# Mutating a helical minibinder against an HxlR-family regulator

The starting design was a 67-residue minibinder that laid its first and third helices against an HxlR-family transcriptional regulator from Pseudomonadota. All structures and binding outcomes here were computed, not measured.

Target sequence: MNRMIHQMELEPEDNELCKKAFVMAIRDALNVVSGKWKLAIICTLLSGPKGFADIERLLATISPRMLARELRELEVNGAITRPDPAQHGQARQGVAQAGRGGRYQLTPSGKALEKVVFMLADWGKEHRALSASTQATDHGA

Starting binder: SSSSSELYEELKEIIIELIGNLLEFMGMSEEEVKKIVEELKNMSLEEVMEVFAETVKELIEYIKEKQ

Backbone model:
Amino acid sequence: MNRMIHQMELEPEDNELCKKAFVMAIRDALNVVSGKWKLAIICTLLSGPKGFADIERLLATISPRMLARELRELEVNGAITRPDPAQHGQARQGVAQAGRGGRYQLTPSGKALEKVVFMLADWGKEHRALSASTQATDHGA
Amino acid sequence: SSSSSELYEELKEIIIELIGNLLEFMGMSEEEVKKIVEELKNMSLEEVMEVFAETVKELIEYIKEKQ
Repeated sequence: MNRMIHQMELEPEDNELCKKAFVMAIRDALNVVSGKWKLAIICTLLSGPKGFADIERLLATISPRMLARELRELEVNGAITRPDPAQHGQARQGVAQAGRGGRYQLTPSGKALEKVVFMLADWGKEHRALSASTQATDHGA
Repeated sequence: SSSSSELYEELKEIIIELIGNLLEFMGMSEEEVKKIVEELKNMSLEEVMEVFAETVKELIEYIKEKQ
């Protein structure tokens, strides 16, 4: 109910400001995965958890040093995590005890990025259709 | 001038860079990527976002073929 009243009180300028805030949030989210490999790494994990060697093989051209750096940054950003089958090898027990269980997987935040990409495409299609219906006027700038 | 126009252009530039990086990763030559990036700069934000989704779909298929 209050959402309807709030929406109805918005002037065209205020509605454009809401769109601006949305676009800024999308820009910031895409900047989290900016660079050559981050989005590709996320895509390798869409089919399930993978170890370092498997990701390296799938990406082919990335050096091991660069892959390790990208994975750490994605972990820091909260897009991926590295739990073992029961839990992440108990950090206080040491990673070596985890052995082969240190597979990377997407967090809910990282998995949601796939949906964001396809939602942007759907939004773009709707916007393009609207623009085509009103494109009788040239845009001055 | 409108700050919304600047923001939309900024978002478009970010997406274009991401598209180019993904295409280069999938093996497209640097010269072909440059041509595509220049074409994308002349498109609307909505069109660029659609190309972005298709590029991500292509990347997912590219990765599946390597598994």

Binder helix 1 ran along the target from K20 to L39, with L11 against target V23, I26 and R27. Helix 3 covered the target's surface around C43 and V117 to R128. Each variant was compared with its parent, the best design up to that point.

## L7Q

With L7Q, the binder was predicted to bind less tightly. L7 had rested against target K20, V23, M24 and R27. The variant could not be placed reliably on the target, so no new contacts were available to explain the loss. It was discarded.

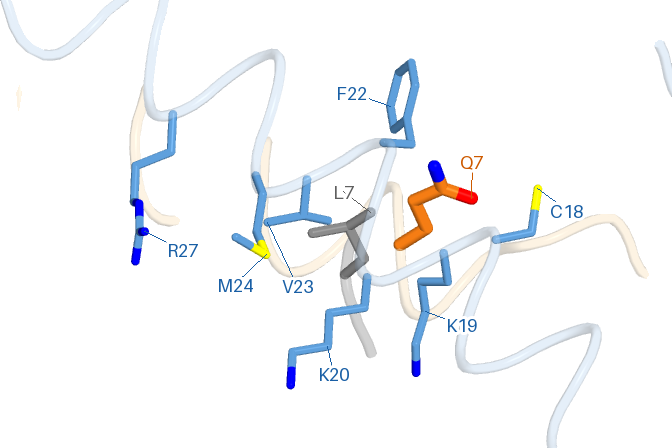
L7Q near target K20, V23, M24 and R27, with the old side chain gray, the new one orange and target residues blue. Throughout, dashed lines are the polar contacts of just the one model drawn; the text counts only contacts that most of the models share.

## S4L

In terms of predicted binding, S4L was an improvement on the parent. Near the start of helix 1, serine had only grazed target E16 and K20. Leucine lay against the lysines K19 and K20, probably because a longer side chain could reach their nonpolar stems. Although binder L7 lost touch with target V23, S4L was kept.

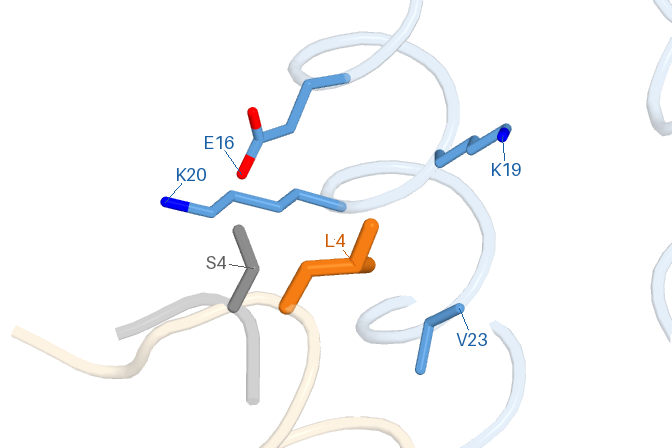
S4L beside target E16, K19, K20 and V23.

## L11F/Q67Y

Introducing L11F/Q67Y sharply decreased predicted affinity. L11 had sat among target V23, I26 and R27, while the terminal Q67 had hydrogen-bonded to target S47 and touched L58. No dependable binding arrangement emerged. An aromatic ring may have crowded either site, but the effects could not be separated, and both mutations were dropped.

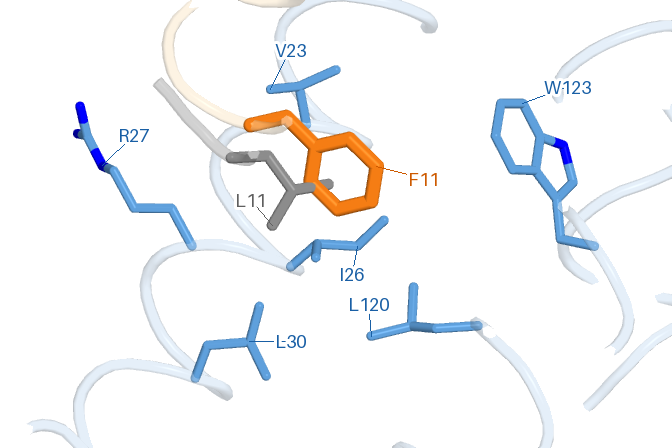
L11F amid target V23, I26, R27, L30, L120 and W123.

## L18Q/K66R

With L18Q/K66R in place, predicted binding rose. In helix 1, L18 had touched target L30, whereas glutamine hydrogen-bonded to the backbone of target V33 and G35. An amide plausibly suited this spot, where a helix gives way to a loop and exposes backbone groups. Late in helix 3, K66 had touched target L58 and bonded to R57 through its own backbone; arginine bonded to the backbone of R57. The pair was carried forward, with the credit undivided.

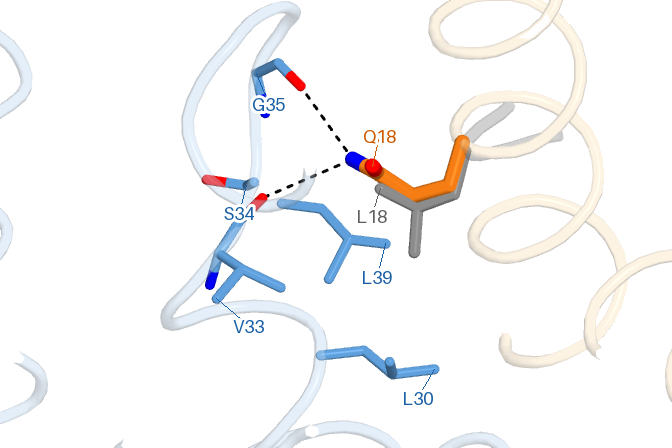
L18Q near target L30, V33, S34 and G35.

## L4Q/F25L/I63Q

With L4Q/F25L/I63Q, the modelled binder held the target far less tightly. Q4 traded target K19 and K20 for E16. At the end of helix 1, L25 kept target W37 but lost L58 and L59. In helix 3, Q63 replaced contacts with target C43, T44 and L58 by hydrogen bonds to T44. Binder E46 and R66 also lost hydrogen bonds. The new polar contacts apparently could not offset these combined losses, and the parent stayed.

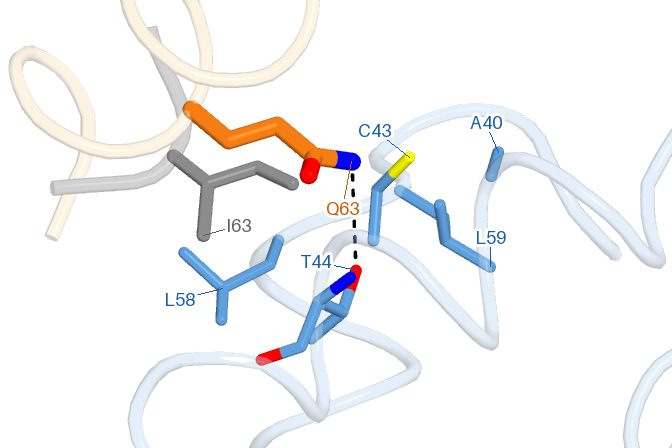
I63Q beside target C43, T44 and L58.

## L7E

For predicted binding, L7E was neither a gain nor a loss. Glutamate gave up target K20 and V23, kept M24 and formed a salt bridge with R27. That charge pairing, unavailable to glutamine, may have compensated for the lost nonpolar contact. L7 was retained.

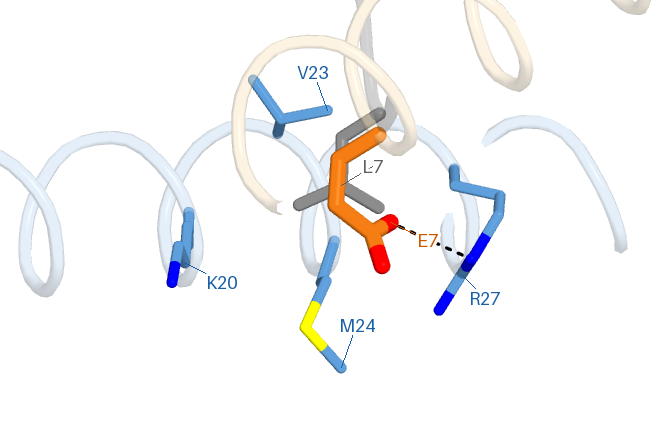
L7E near target K20, V23, M24 and R27.

## E10L/Q18V/V56T

Introducing E10L/Q18V/V56T greatly lowered predicted affinity, and the binder's placement became uncertain. E10 had formed a salt bridge with target R27, Q18 had bonded to the backbone of target V33 and G35, and V56 had touched target V117. Valine cannot make side-chain hydrogen bonds, and threonine brought a hydroxyl to a nonpolar site. Either could have contributed, though neither was isolated. The set was discarded.

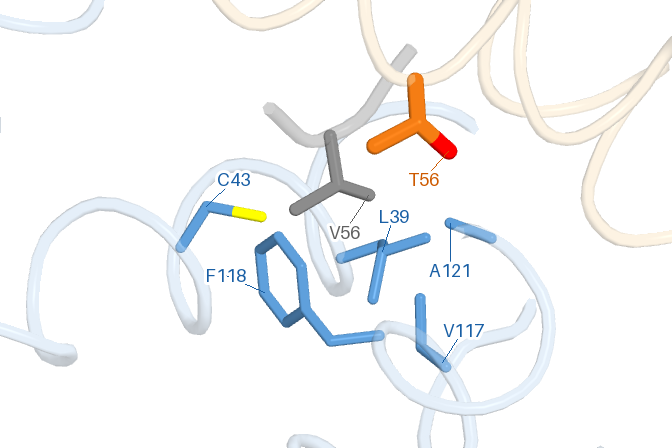
V56T near target L39, C43, V117 and F118.

## L4M

With L4M in place, predicted binding stayed about level. Methionine met target K19 and K20 as leucine had, suggesting that either nonpolar chain could serve. Binder R66 lost its hydrogen bond to target R57, and L4 remained.

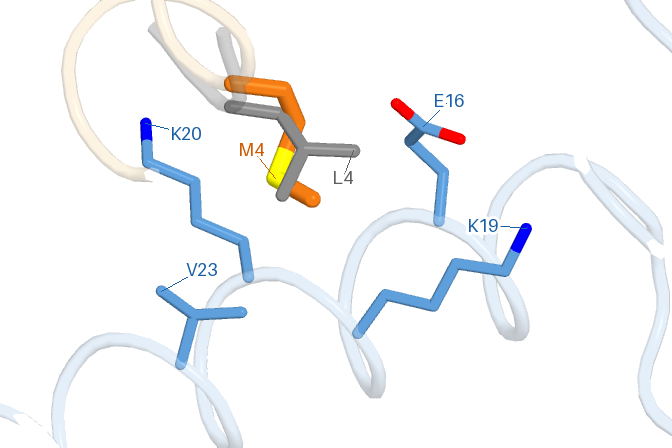
L4M beside target E16, K19, K20 and V23.

## M49A

With M49A, the binder was predicted to bind more tightly. In helix 3, methionine had touched target L120 and W123, while alanine reached only L120. However, binder I15 now met target L120, L45 met W123, and F25 regained A40. Removing bulk probably let neighboring side chains settle against the target. This variant became the parent.

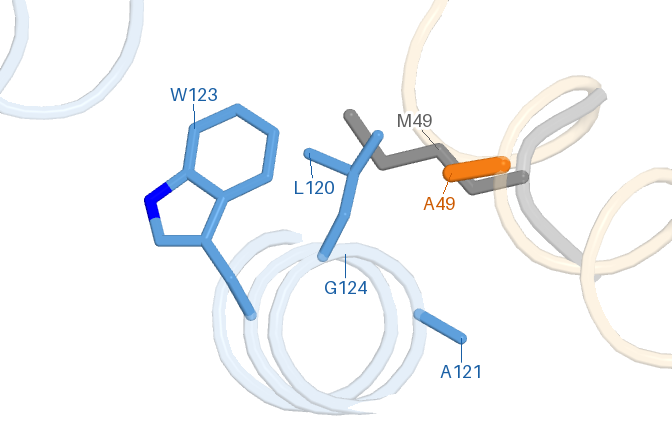
M49A facing target L120, A121, W123 and G124.

## I14M

In predicted binding, I14M roughly matched the parent. Methionine preserved this helix 1 position's contacts with target R27 and L30 and added N31. The extra reach brought no evident benefit, so I14 stayed.

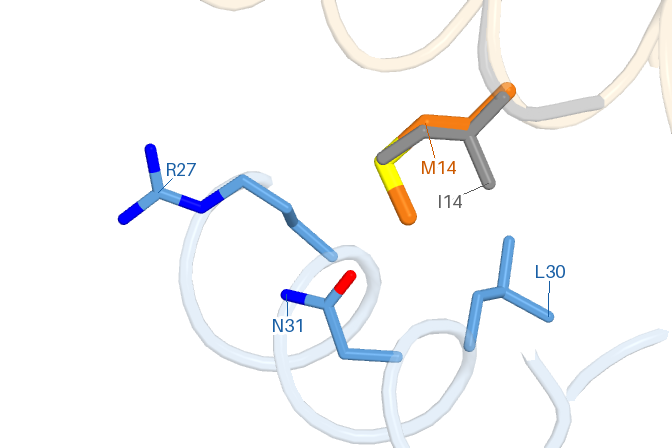
I14M beside target R27, L30 and N31.

## E10I

Introducing E10I left predicted affinity essentially unchanged. Isoleucine only brushed target R27, and the salt bridge disappeared. That pairing therefore seemed dispensable, as exposed salt bridges often are. The mutation was not adopted.

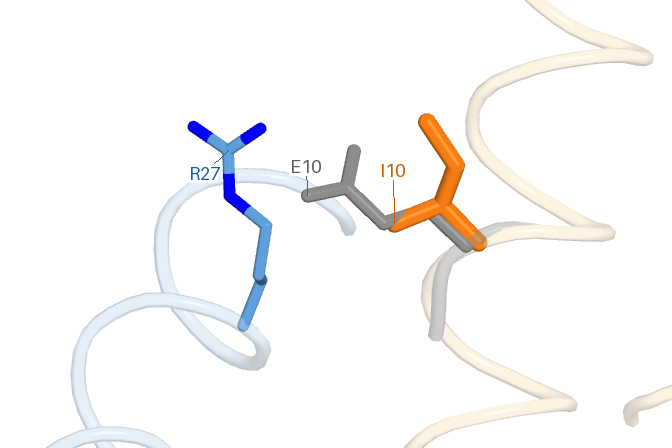
E10I next to target R27.

## Y8F/F52N

With Y8F/F52N in place, predicted binding fell. In helix 1, F8 kept tyrosine's contacts with target V23 and W123 and added H127. In helix 3, F52 had spanned target L30, L39 and V117, but asparagine reached only V117. Binder Q18 also lost its bond to target G35. Uncovering that hydrophobic patch was a plausible cause, although Y8F could not be excluded. Both were dropped.

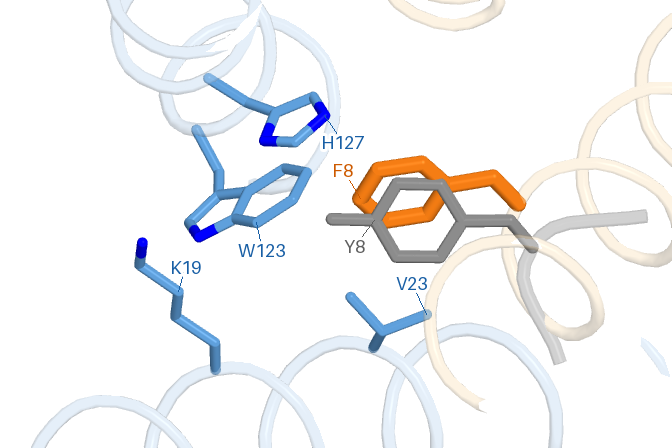
Y8F near target K19, V23, W123 and H127.

## L4Q/V56M

With L4Q/V56M, the binder was expected to bind about as tightly as its parent. Q4 left target K19 and K20 and barely reached E16, while M56 extended beyond target V117 to C43 and E114. A loss and a gain may have cancelled, or both may have mattered little. The parent was retained.

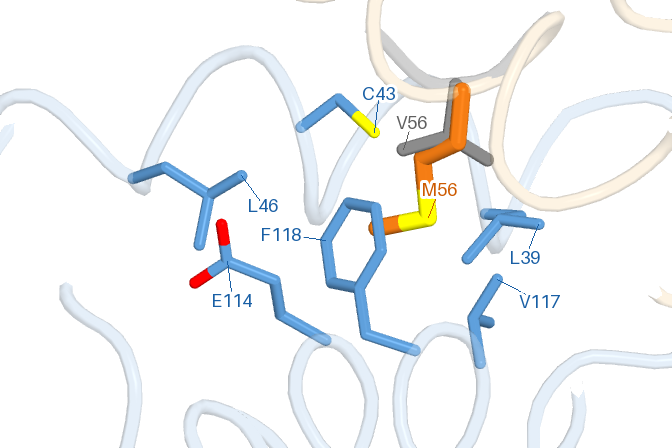
V56M near target C43, E114, V117 and F118.

## F25Y/F52Y/I60M

In terms of predicted binding, F25Y/F52Y/I60M was a step backward. Y25 kept target W37, exchanged K36 and A40 for L59, and hydrogen-bonded to the backbone of L58. Y52 preserved the contacts with target L30, L39 and V117. In helix 3, M60 added target E114 and F118 to C43 and L46. These contacts did not explain the decline, though burying the Y52 hydroxyl could have been costly. None was kept.

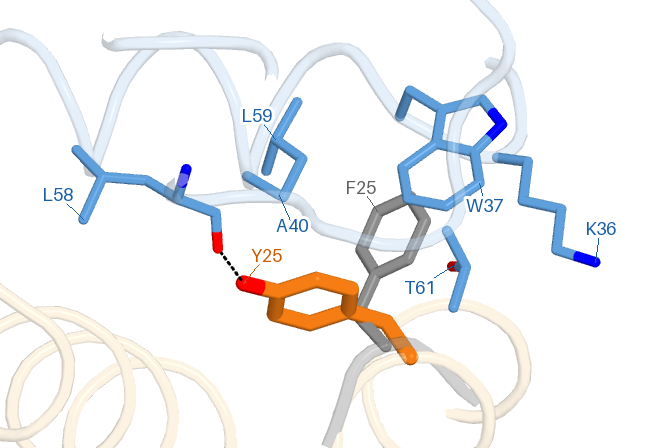
F25Y near target K36, W37, A40, L58 and L59.

## I15E

Introducing I15E decreased predicted affinity. In helix 1, isoleucine had bridged target L30 and L120. Glutamate retained only L30, and binder L45 lost target W123. A charge was probably unwelcome between these leucines, and I15 stayed.

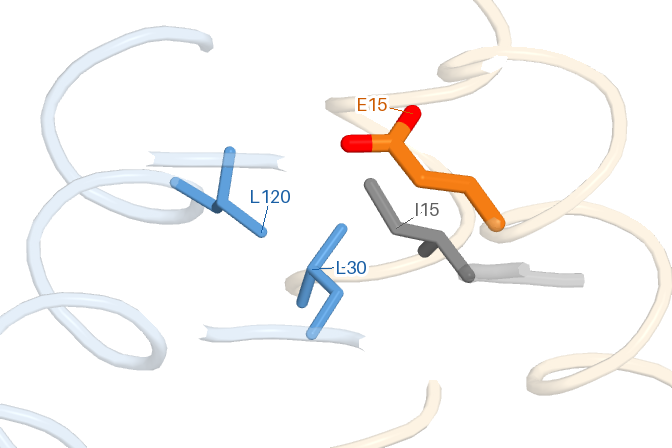
I15E beside target L30 and L120.

## E10K/F25I/I60K

With E10K/F25I/I60K in place, predicted binding rose. K10 gave up the salt bridge to target R27 and found no stable partner. I25 kept target K36 and W37 but lost A40. K60 left target C43, kept L46 and formed a salt bridge with E114. Lysine's nonpolar stem and charged tip plausibly suited that mixed site, but no variant tested it alone. All three were kept.

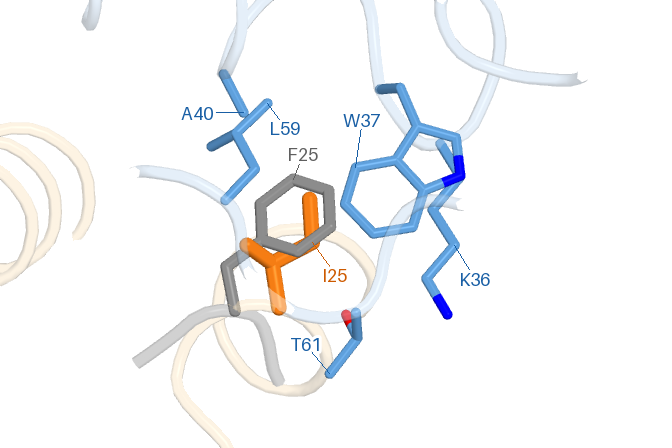
F25I near target K36, W37 and A40.

## What this target wants from a binder

The best design carried S4L, E10K, L18Q, F25I, M49A, I60K and K66R. It had a confidently modelled interface and was predicted to bind far better than the start.

Best sequence: SSSLSELYEKLKEIIIEQIGNLLEIMGMSEEEVKKIVEELKNMSLEEVAEVFAETVKELKEYIKERQ

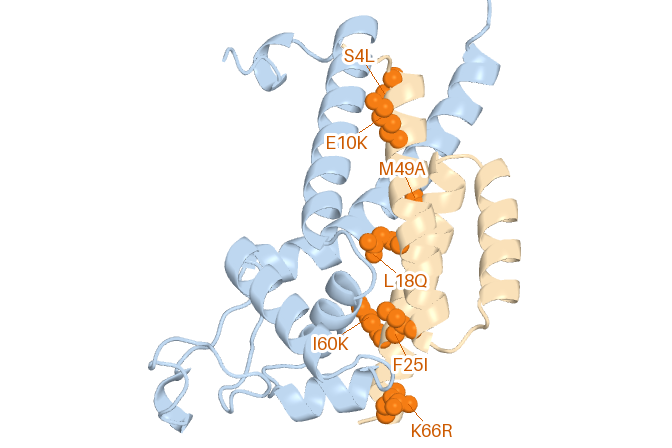
The whole final complex, with the target pale blue, the binder pale orange and side chains that differ from the start as orange spheres.

The predictions favored a nonpolar center, with binder L11 against target V23 and I26, I15 against L30, F52 across L30, L39 and V117, and I63 against C43. The clearest lessons, from single mutations, were leucine or methionine at binder position 4, a small side chain at 49, and isoleucine rather than a negative charge at 15.

Around that center, the predictions favored Q18 for the target backbone at V33 and G35, K60 for target E114, R66 near target R57, and I25 beside target W37, though each was supported only in combination. Binder position 10 did not need its salt bridge, and position 14 tolerated methionine.

Besides E15, the predictions argued against glutamine at binder position 7, where glutamate was tolerated. Less certainly, because other mutations accompanied them, they also disfavored an aromatic ring at 11, valine at 18, and polar substitutions at 52, 56 and 63.